The target is the bacterial enzyme 6-carboxy-5,6,7,8-tetrahydropterin synthase.

Target sequence: MSYTIKIRQRFSAAHFLRSYKGKCESIHGHNYIVEVCLRGDKLKKIGLLYDFNEVKEAIKKILPDHQLLNKTLSFNPTCENLARYFYDKLKKNYPVTKVTVWETLDTGAEYEE

Starting nanobody, numbered sequentially along the chain: QVQLQESGGGLVQAGGSLRLSCAGSGRTSEIILMAWFRQAPGKEREFVSSILPENDLEVYRDSVKGRFTIARDNAANAVYLQMNSLKPEDTAVYYCAAFLTGATDFYWGQGTQVTVSS

Co-folded model of the target and the binder:
Amino acid sequence: MSYTIKIRQRFSAAHFLRSYKGKCESIHGHNYIVEVCLRGDKLKKIGLLYDFNEVKEAIKKILPDHQLLNKTLSFNPTCENLARYFYDKLKKNYPVTKVTVWETLDTGAEYEE
Amino acid sequence: QVQLQESGGGLVQAGGSLRLSCAGSGRTSEIILMAWFRQAPGKEREFVSSILPENDLEVYRDSVKGRFTIARDNAANAVYLQMNSLKPEDTAVYYCAAFLTGATDFYWGQGTQVTVSS
């Protein structure tokens, strides 16, 4: 038997798109929603798996807020790549089971292992 | 909401220069990206240049690099596009655009006509 807690955080960022020949052809902004799932089987005495504020701060520290993602990150900033990137960053300190990244209210991607 | 008003368009001979201005009002402190786009008759709107207020990072469409310069005046809540060495293919309606935190799309100005004669 286990518990899962879910934390959502938002960040806003820009990215550009390049043509087949690498020319900059457009720029987009997004308000991303990042959902992180943590799993554990033992609650602390007070009934918490984790302090939500602590986890929120840890997530906030890795979010590339107000950045041009193509310059800040070493990979193409698709939702799929962002989800895996945040997963890998957070799993170092937390029992992350999956990360979901939405670039709009309607479209997103999820990474889980 | 943010309101954007462009100015500075007009008729210019090839090789000439124009400076476009975009004045913003409203929720300007929430802007994460300011951009210029243009649309020629019968063509889709295309990106020209952008600036990121966080660090003044500039991005240019390759065809305008070295000829156009984007700049921001934080005190005036304004963005400028200096267009040098203009060519007839630069003829278009130029639009100022802003992307804000919490928005789903760009906010757009009404556009200003730039016509480059040969």

All structures and binding outcomes described here are computed predictions, not measurements.

## Round 1: E54Q

The predicted affinity of E54Q shows no real departure from the running best, here the starting design. In the binder's CDR2, glutamine rests against the target's His66 as glutamate does, which suggests that this contact needs no negative charge.

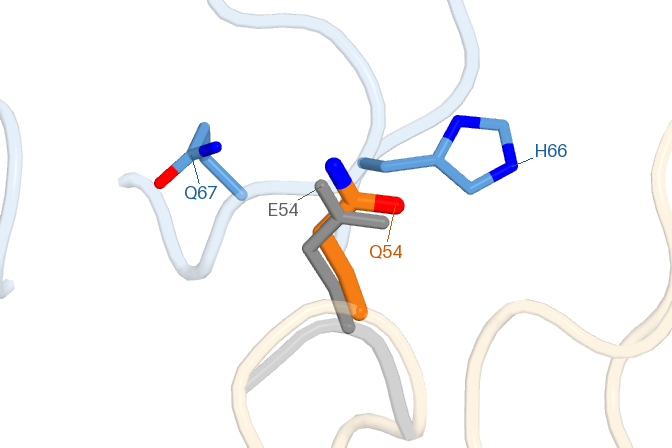
E54Q beside the target's His66 and Gln67, with the old side chain gray, the new one orange and target residues blue. The close-ups each come from a single predicted structure, whose polar contacts are dashed; a bond that most other predictions lack is treated as absent in the text.

## Round 2: I32T and E54Q

With I32T and E54Q on the binder, predicted binding falls far below the running best. Ile32 in CDR1 lies against the target's Ser12, Ala13 and His66, whereas the variant cannot be placed reliably. Since E54Q alone is neutral, the likely cause is threonine, which is smaller and more polar than isoleucine.

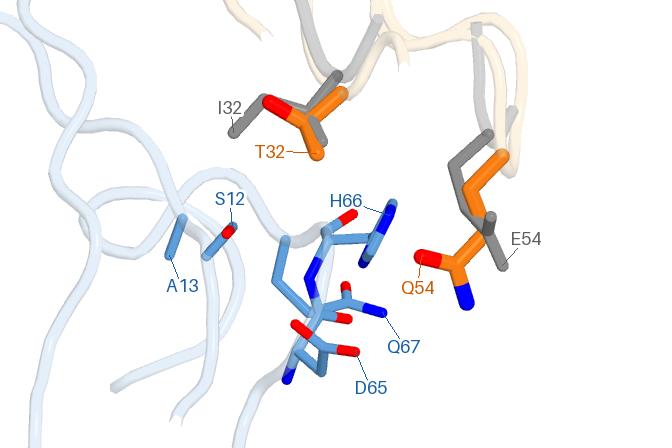
I32T and E54Q with the target's Ser12, Ala13, Asp65, His66 and Gln67.

## Round 3: L33G and A103S

The mutant carrying L33G and A103S is predicted to lose much of its affinity, and its binding position is uncertain. Leu33 in CDR1 covers the target's Ala14 and Ile27, while Ala103 in CDR3 makes a backbone hydrogen bond to the target's Asn31. Removing leucine's hydrophobic side chain is a plausible cause, although neither swap is tested alone.

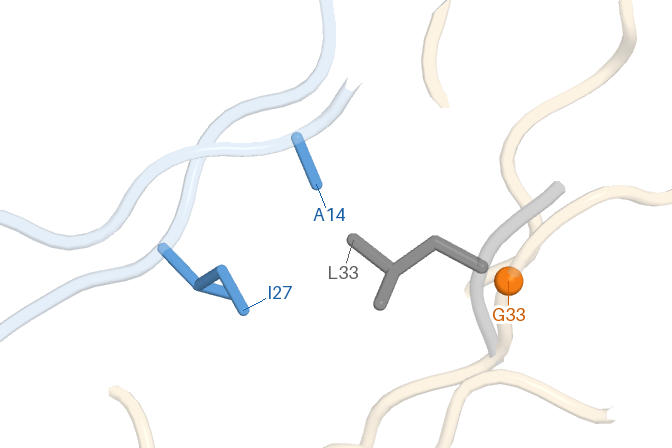
L33G overlaid on the earlier design's pose, with the target's Ala14 and Ile27.

## Round 4: T101P and G102F

T101P with G102F reads as a loss in predicted affinity. In CDR3, proline only grazes the target's Ser12, Asn31 and His66, as threonine does. Phe102 keeps glycine's backbone bond to Asn31 and also reaches the target's Arg10. These contacts do not explain the decline, though proline may constrain the loop unfavorably.

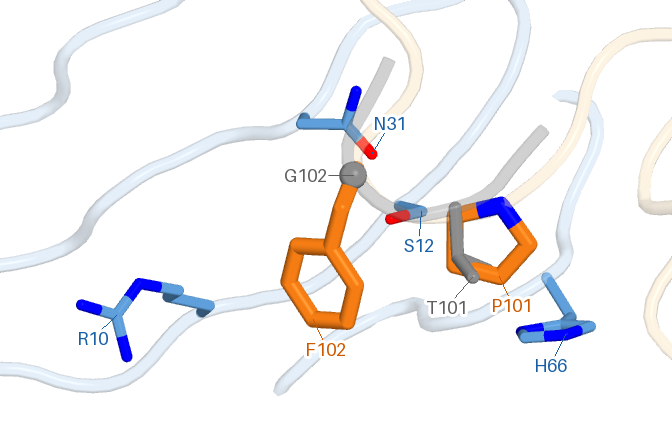
T101P and G102F with the target's Arg10, Ser12, Asn31 and His66.

## Round 5: G102Y

Predicted affinity for the G102Y variant stays about the same, and the starting design remains the running best. Tyrosine preserves the backbone bond to the target's Asn31. An aromatic ring evidently fits here, which casts more suspicion on the proline of the previous round.

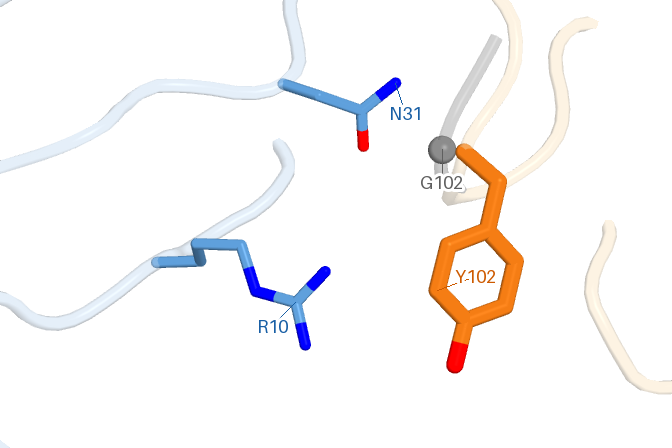
G102Y with the target's Arg10 and Asn31.

## Round 6: L57D and L100N

L57D with L100N gives a predicted improvement over the running best, and both swaps are carried forward. In CDR2, Asp57 keeps leucine's contacts with the target's Leu68 and Lys71 and adds a salt bridge to that lysine. The binder's Leu52 also gains the target's Ala14, and its Val59 gains Phe16 and Leu68. In CDR3, Asn100 merely brushes the target's Asn31, where leucine makes a backbone bond. The charge pairing is the more natural explanation, but the swaps are not separated.

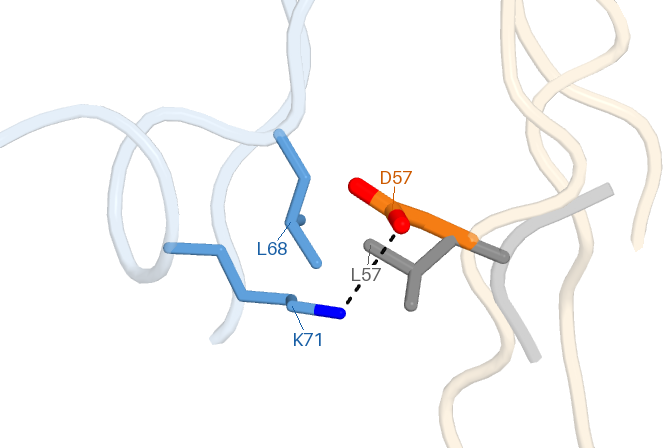
L57D with the target's Leu68 and Lys71.

## Round 7: S50N and D57I

Placing S50N and D57I on the binder sends predicted binding sharply down, leaving no dependable pose. In the running best, Ser50 of CDR2 sits against the target's Ile27 and Asp57 pairs with its Lys71. Isoleucine cannot form that salt bridge, and the larger, polar asparagine may crowd Ile27. Either could contribute.

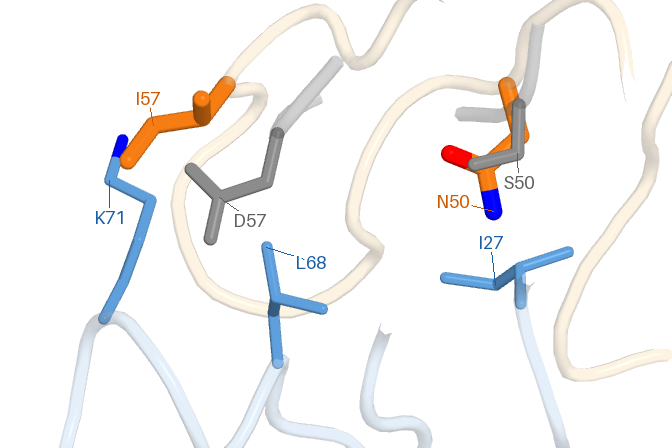
S50N and D57I overlaid on the earlier design's pose, with the target's Ile27, Leu68 and Lys71.

## Round 8: D56G and G102Y

The D56G and G102Y mutant is classed as enhancing predicted affinity and becomes the running best. Position 56 in CDR2 has no lasting target contact before or after. Tyr102 only skims the target's Asn31, and the binder's Thr101 takes up a backbone bond to it in place of Gly102. The contacts offer no clear reason for the gain. G102Y alone is neutral in the starting design, so Gly56 may help by relaxing its loop, but the backgrounds differ.

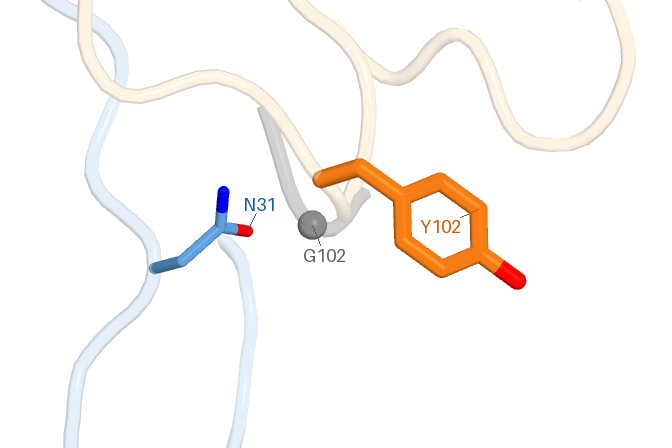
G102Y beside the target's Asn31.

## Round 9: E54G

E54G probably makes no real difference to predicted affinity, and Glu54 stays. Glycine gives up the contact with the target's His66. Together with the neutral glutamine swap, this suggests that the side chain at 54 contributes little.

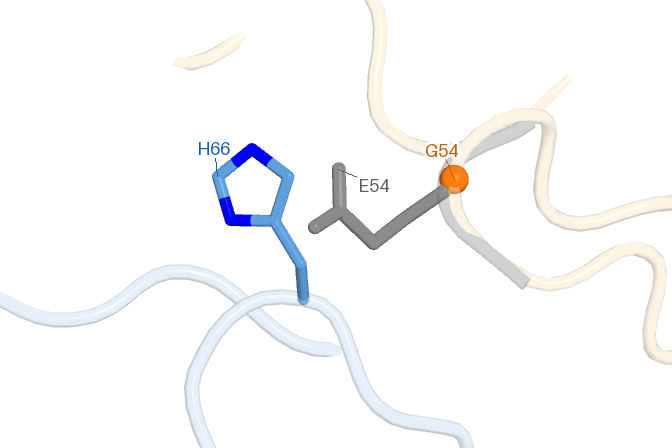
E54G beside the target's His66.

## Round 10: Y102W and F106Y

Predicted affinity for the variant with Y102W and F106Y goes down. Trp102, like tyrosine, makes only glancing contact with the target's Asn31. Also in CDR3, Tyr106 hydrogen-bonds to the backbone of the target's Ile27, which phenylalanine scarcely reaches. However, the binder's Phe37 loses Ile27, Asp57 loses Leu68 and Val59 loses Phe16. The new bond apparently does not repay the lost packing.

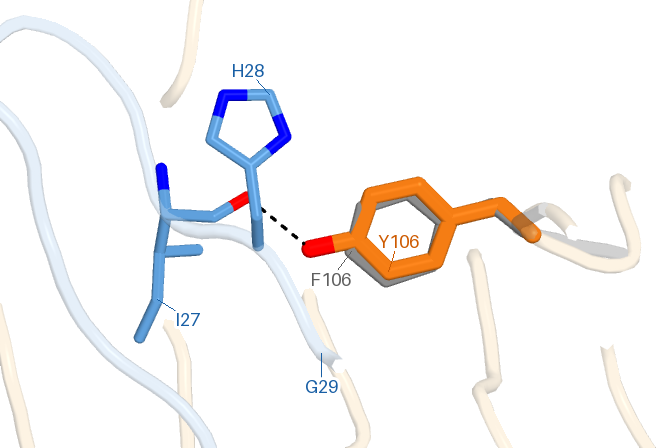
F106Y with the target's Ile27, His28 and Gly29.

## Round 11: I32F

The predicted affinity of I32F marks an improvement over the running best, and the swap is kept. Phenylalanine retains isoleucine's contacts with the target's Ser12, Ala13 and His66 and extends to Gly29, although the binder's Phe99 loses touch with Asn31. Given the large drop with threonine, this patch seems to favor a bulky hydrophobic side chain that covers its small residues.

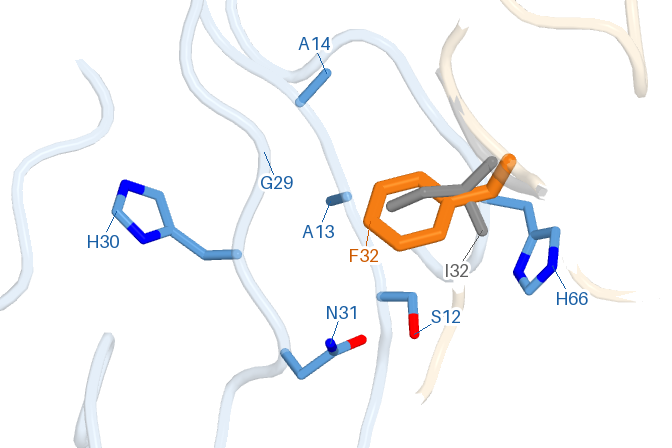
I32F with the target's Ser12, Ala13, Ala14, Gly29, His30, Asn31 and His66.

## Round 12: V59K and A103V

With V59K and A103V on the binder, predicted binding is far below the running best. Val59 in CDR2 contacts the target's Phe16 and Leu68, whereas lysine keeps only Phe16 and brings a positive charge near the target's Arg18. The binder's Leu52, Asp57 and Asp62 also lose Ala14, Leu68 and Lys23, respectively. Val103 preserves the backbone bond to Asn31, so repulsion and weaker packing at 59 are likelier causes, though valine's bulk at 103 may also matter.

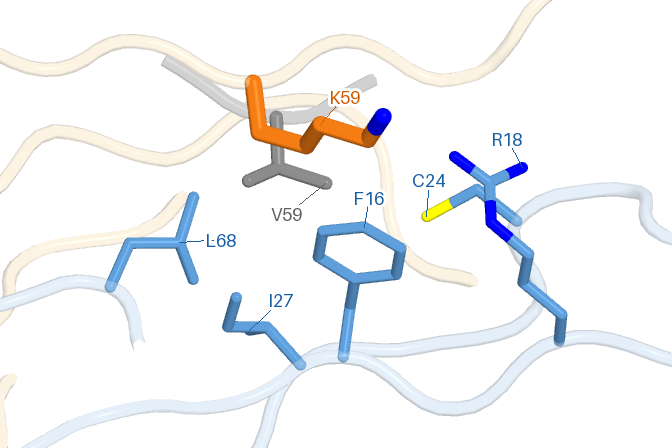
V59K with the target's Phe16, Arg18, Cys24, Ile27 and Leu68.

## Round 13: N100L and A103G

The N100L and A103G mutant is predicted to be roughly affinity-neutral and is not adopted. Both positions make backbone bonds to the target's Asn31 before and after, Asn100 having acquired one by this stage, while the binder's Leu52 loses Ala14. Such bonds need no particular side chain. The harmless return of leucine also hints that L57D drives the gain in round 6.

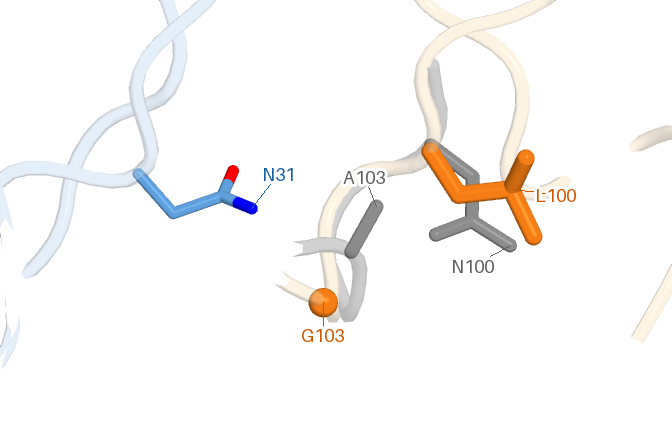
N100L and A103G beside the target's Asn31.

## Round 14: T101P and A103G

T101P with A103G amounts to a loss in predicted affinity. Both backbone bonds to the target's Asn31 survive. The binder's Phe32 trades Gly29 for Ala14 and Glu54 gains a hydrogen bond to His66, but Phe37 loses Ile27 and Leu52 loses Ala14. Because A103G is tolerated in the previous round and both Pro101 variants decline, proline is the likelier cause, perhaps through loop geometry.

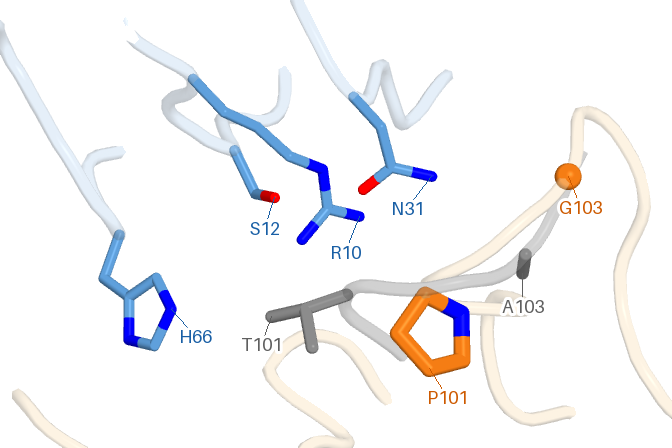
T101P and A103G with the target's Arg10, Ser12, Asn31 and His66.

## Round 15: D57S and F99R

Predicted affinity for the variant with D57S and F99R drops steeply, and no convincing complex emerges. Serine lacks the charge with which Asp57 pairs with the target's Lys71. In CDR3, arginine replaces a ring lying against the target's Gly29 and His30 with a flexible, charged chain. The two effects cannot be disentangled.

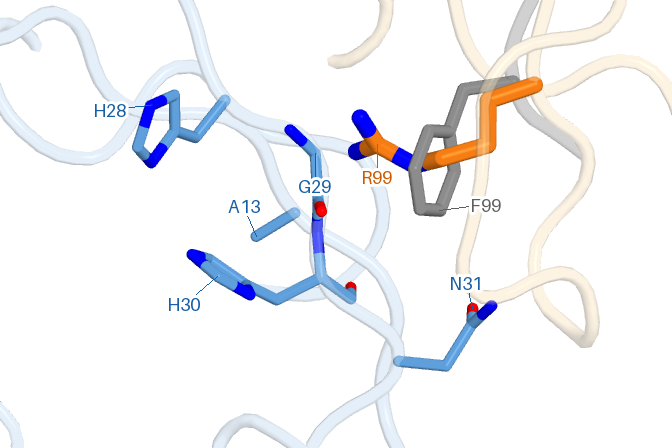
F99R overlaid on the earlier design's pose, with the target's Ala13, His28, Gly29, His30 and Asn31.

## Round 16: N100D

The predicted affinity of N100D is essentially level with the running best, so Asn100 stays. Aspartate keeps the backbone bond to the target's Asn31, consistent with a position that acts through its main chain.

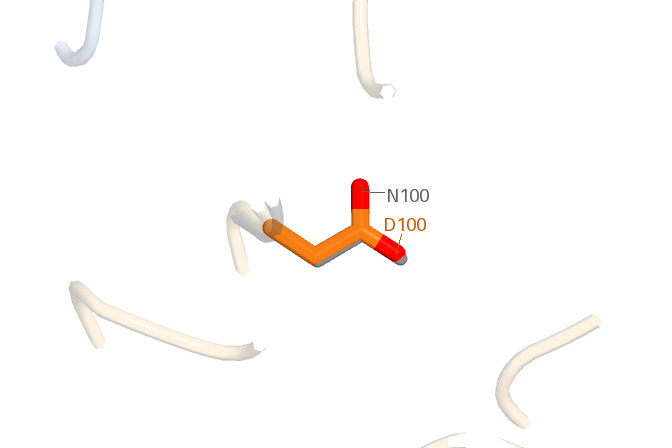
N100D, with no target residue close enough to be drawn.

## What the target favors

The best design overall comes from round 11 and carries I32F, D56G, L57D, L100N and G102Y. It is predicted to bind far better than the start, with a confidently modelled interface.

Final sequence: QVQLQESGGGLVQAGGSLRLSCAGSGRTSEIFLMAWFRQAPGKEREFVSSILPENGDEVYRDSVKGRFTIARDNAANAVYLQMNSLKPEDTAVYYCAAFNTYATDFYWGQGTQVTVSS

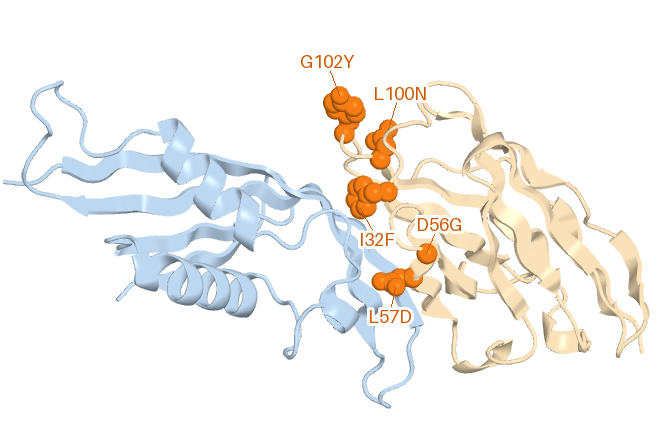
The whole final complex, with the target pale blue, the binder pale orange and side chains that differ from the start as orange spheres.

The predictions favor broad hydrophobic coverage, most clearly a large aromatic residue at binder position 32 over the target's Ser12, Ala13, Gly29 and His66. The target's Ile27 is surrounded by the binder's Leu33, Ser50 and framework Phe37 and Phe47, while Leu52 and Val59 cover the target's Leu68 and Phe99 lies against Gly29 and His30. These seem worth preserving, although the evidence comes from paired swaps, and positions 37, 47 and 52 are never varied.

An acidic residue at 57, facing the target's Lys71, also appears favored. CDR3 holds the target's Asn31 through the backbone of positions 100, 101 and 103, with leucine, asparagine or aspartate all accepted at 100. Position 54 is similarly permissive, and Gly56 and Tyr102 are favored as a pair.

The predictions argue against a small polar residue at 32 and, less directly, against glycine at 33, asparagine at 50, loss of the charge at 57, a positive charge at 59 or 99, and proline at 101. They also discourage trading hydrophobic packing for an added hydrogen bond.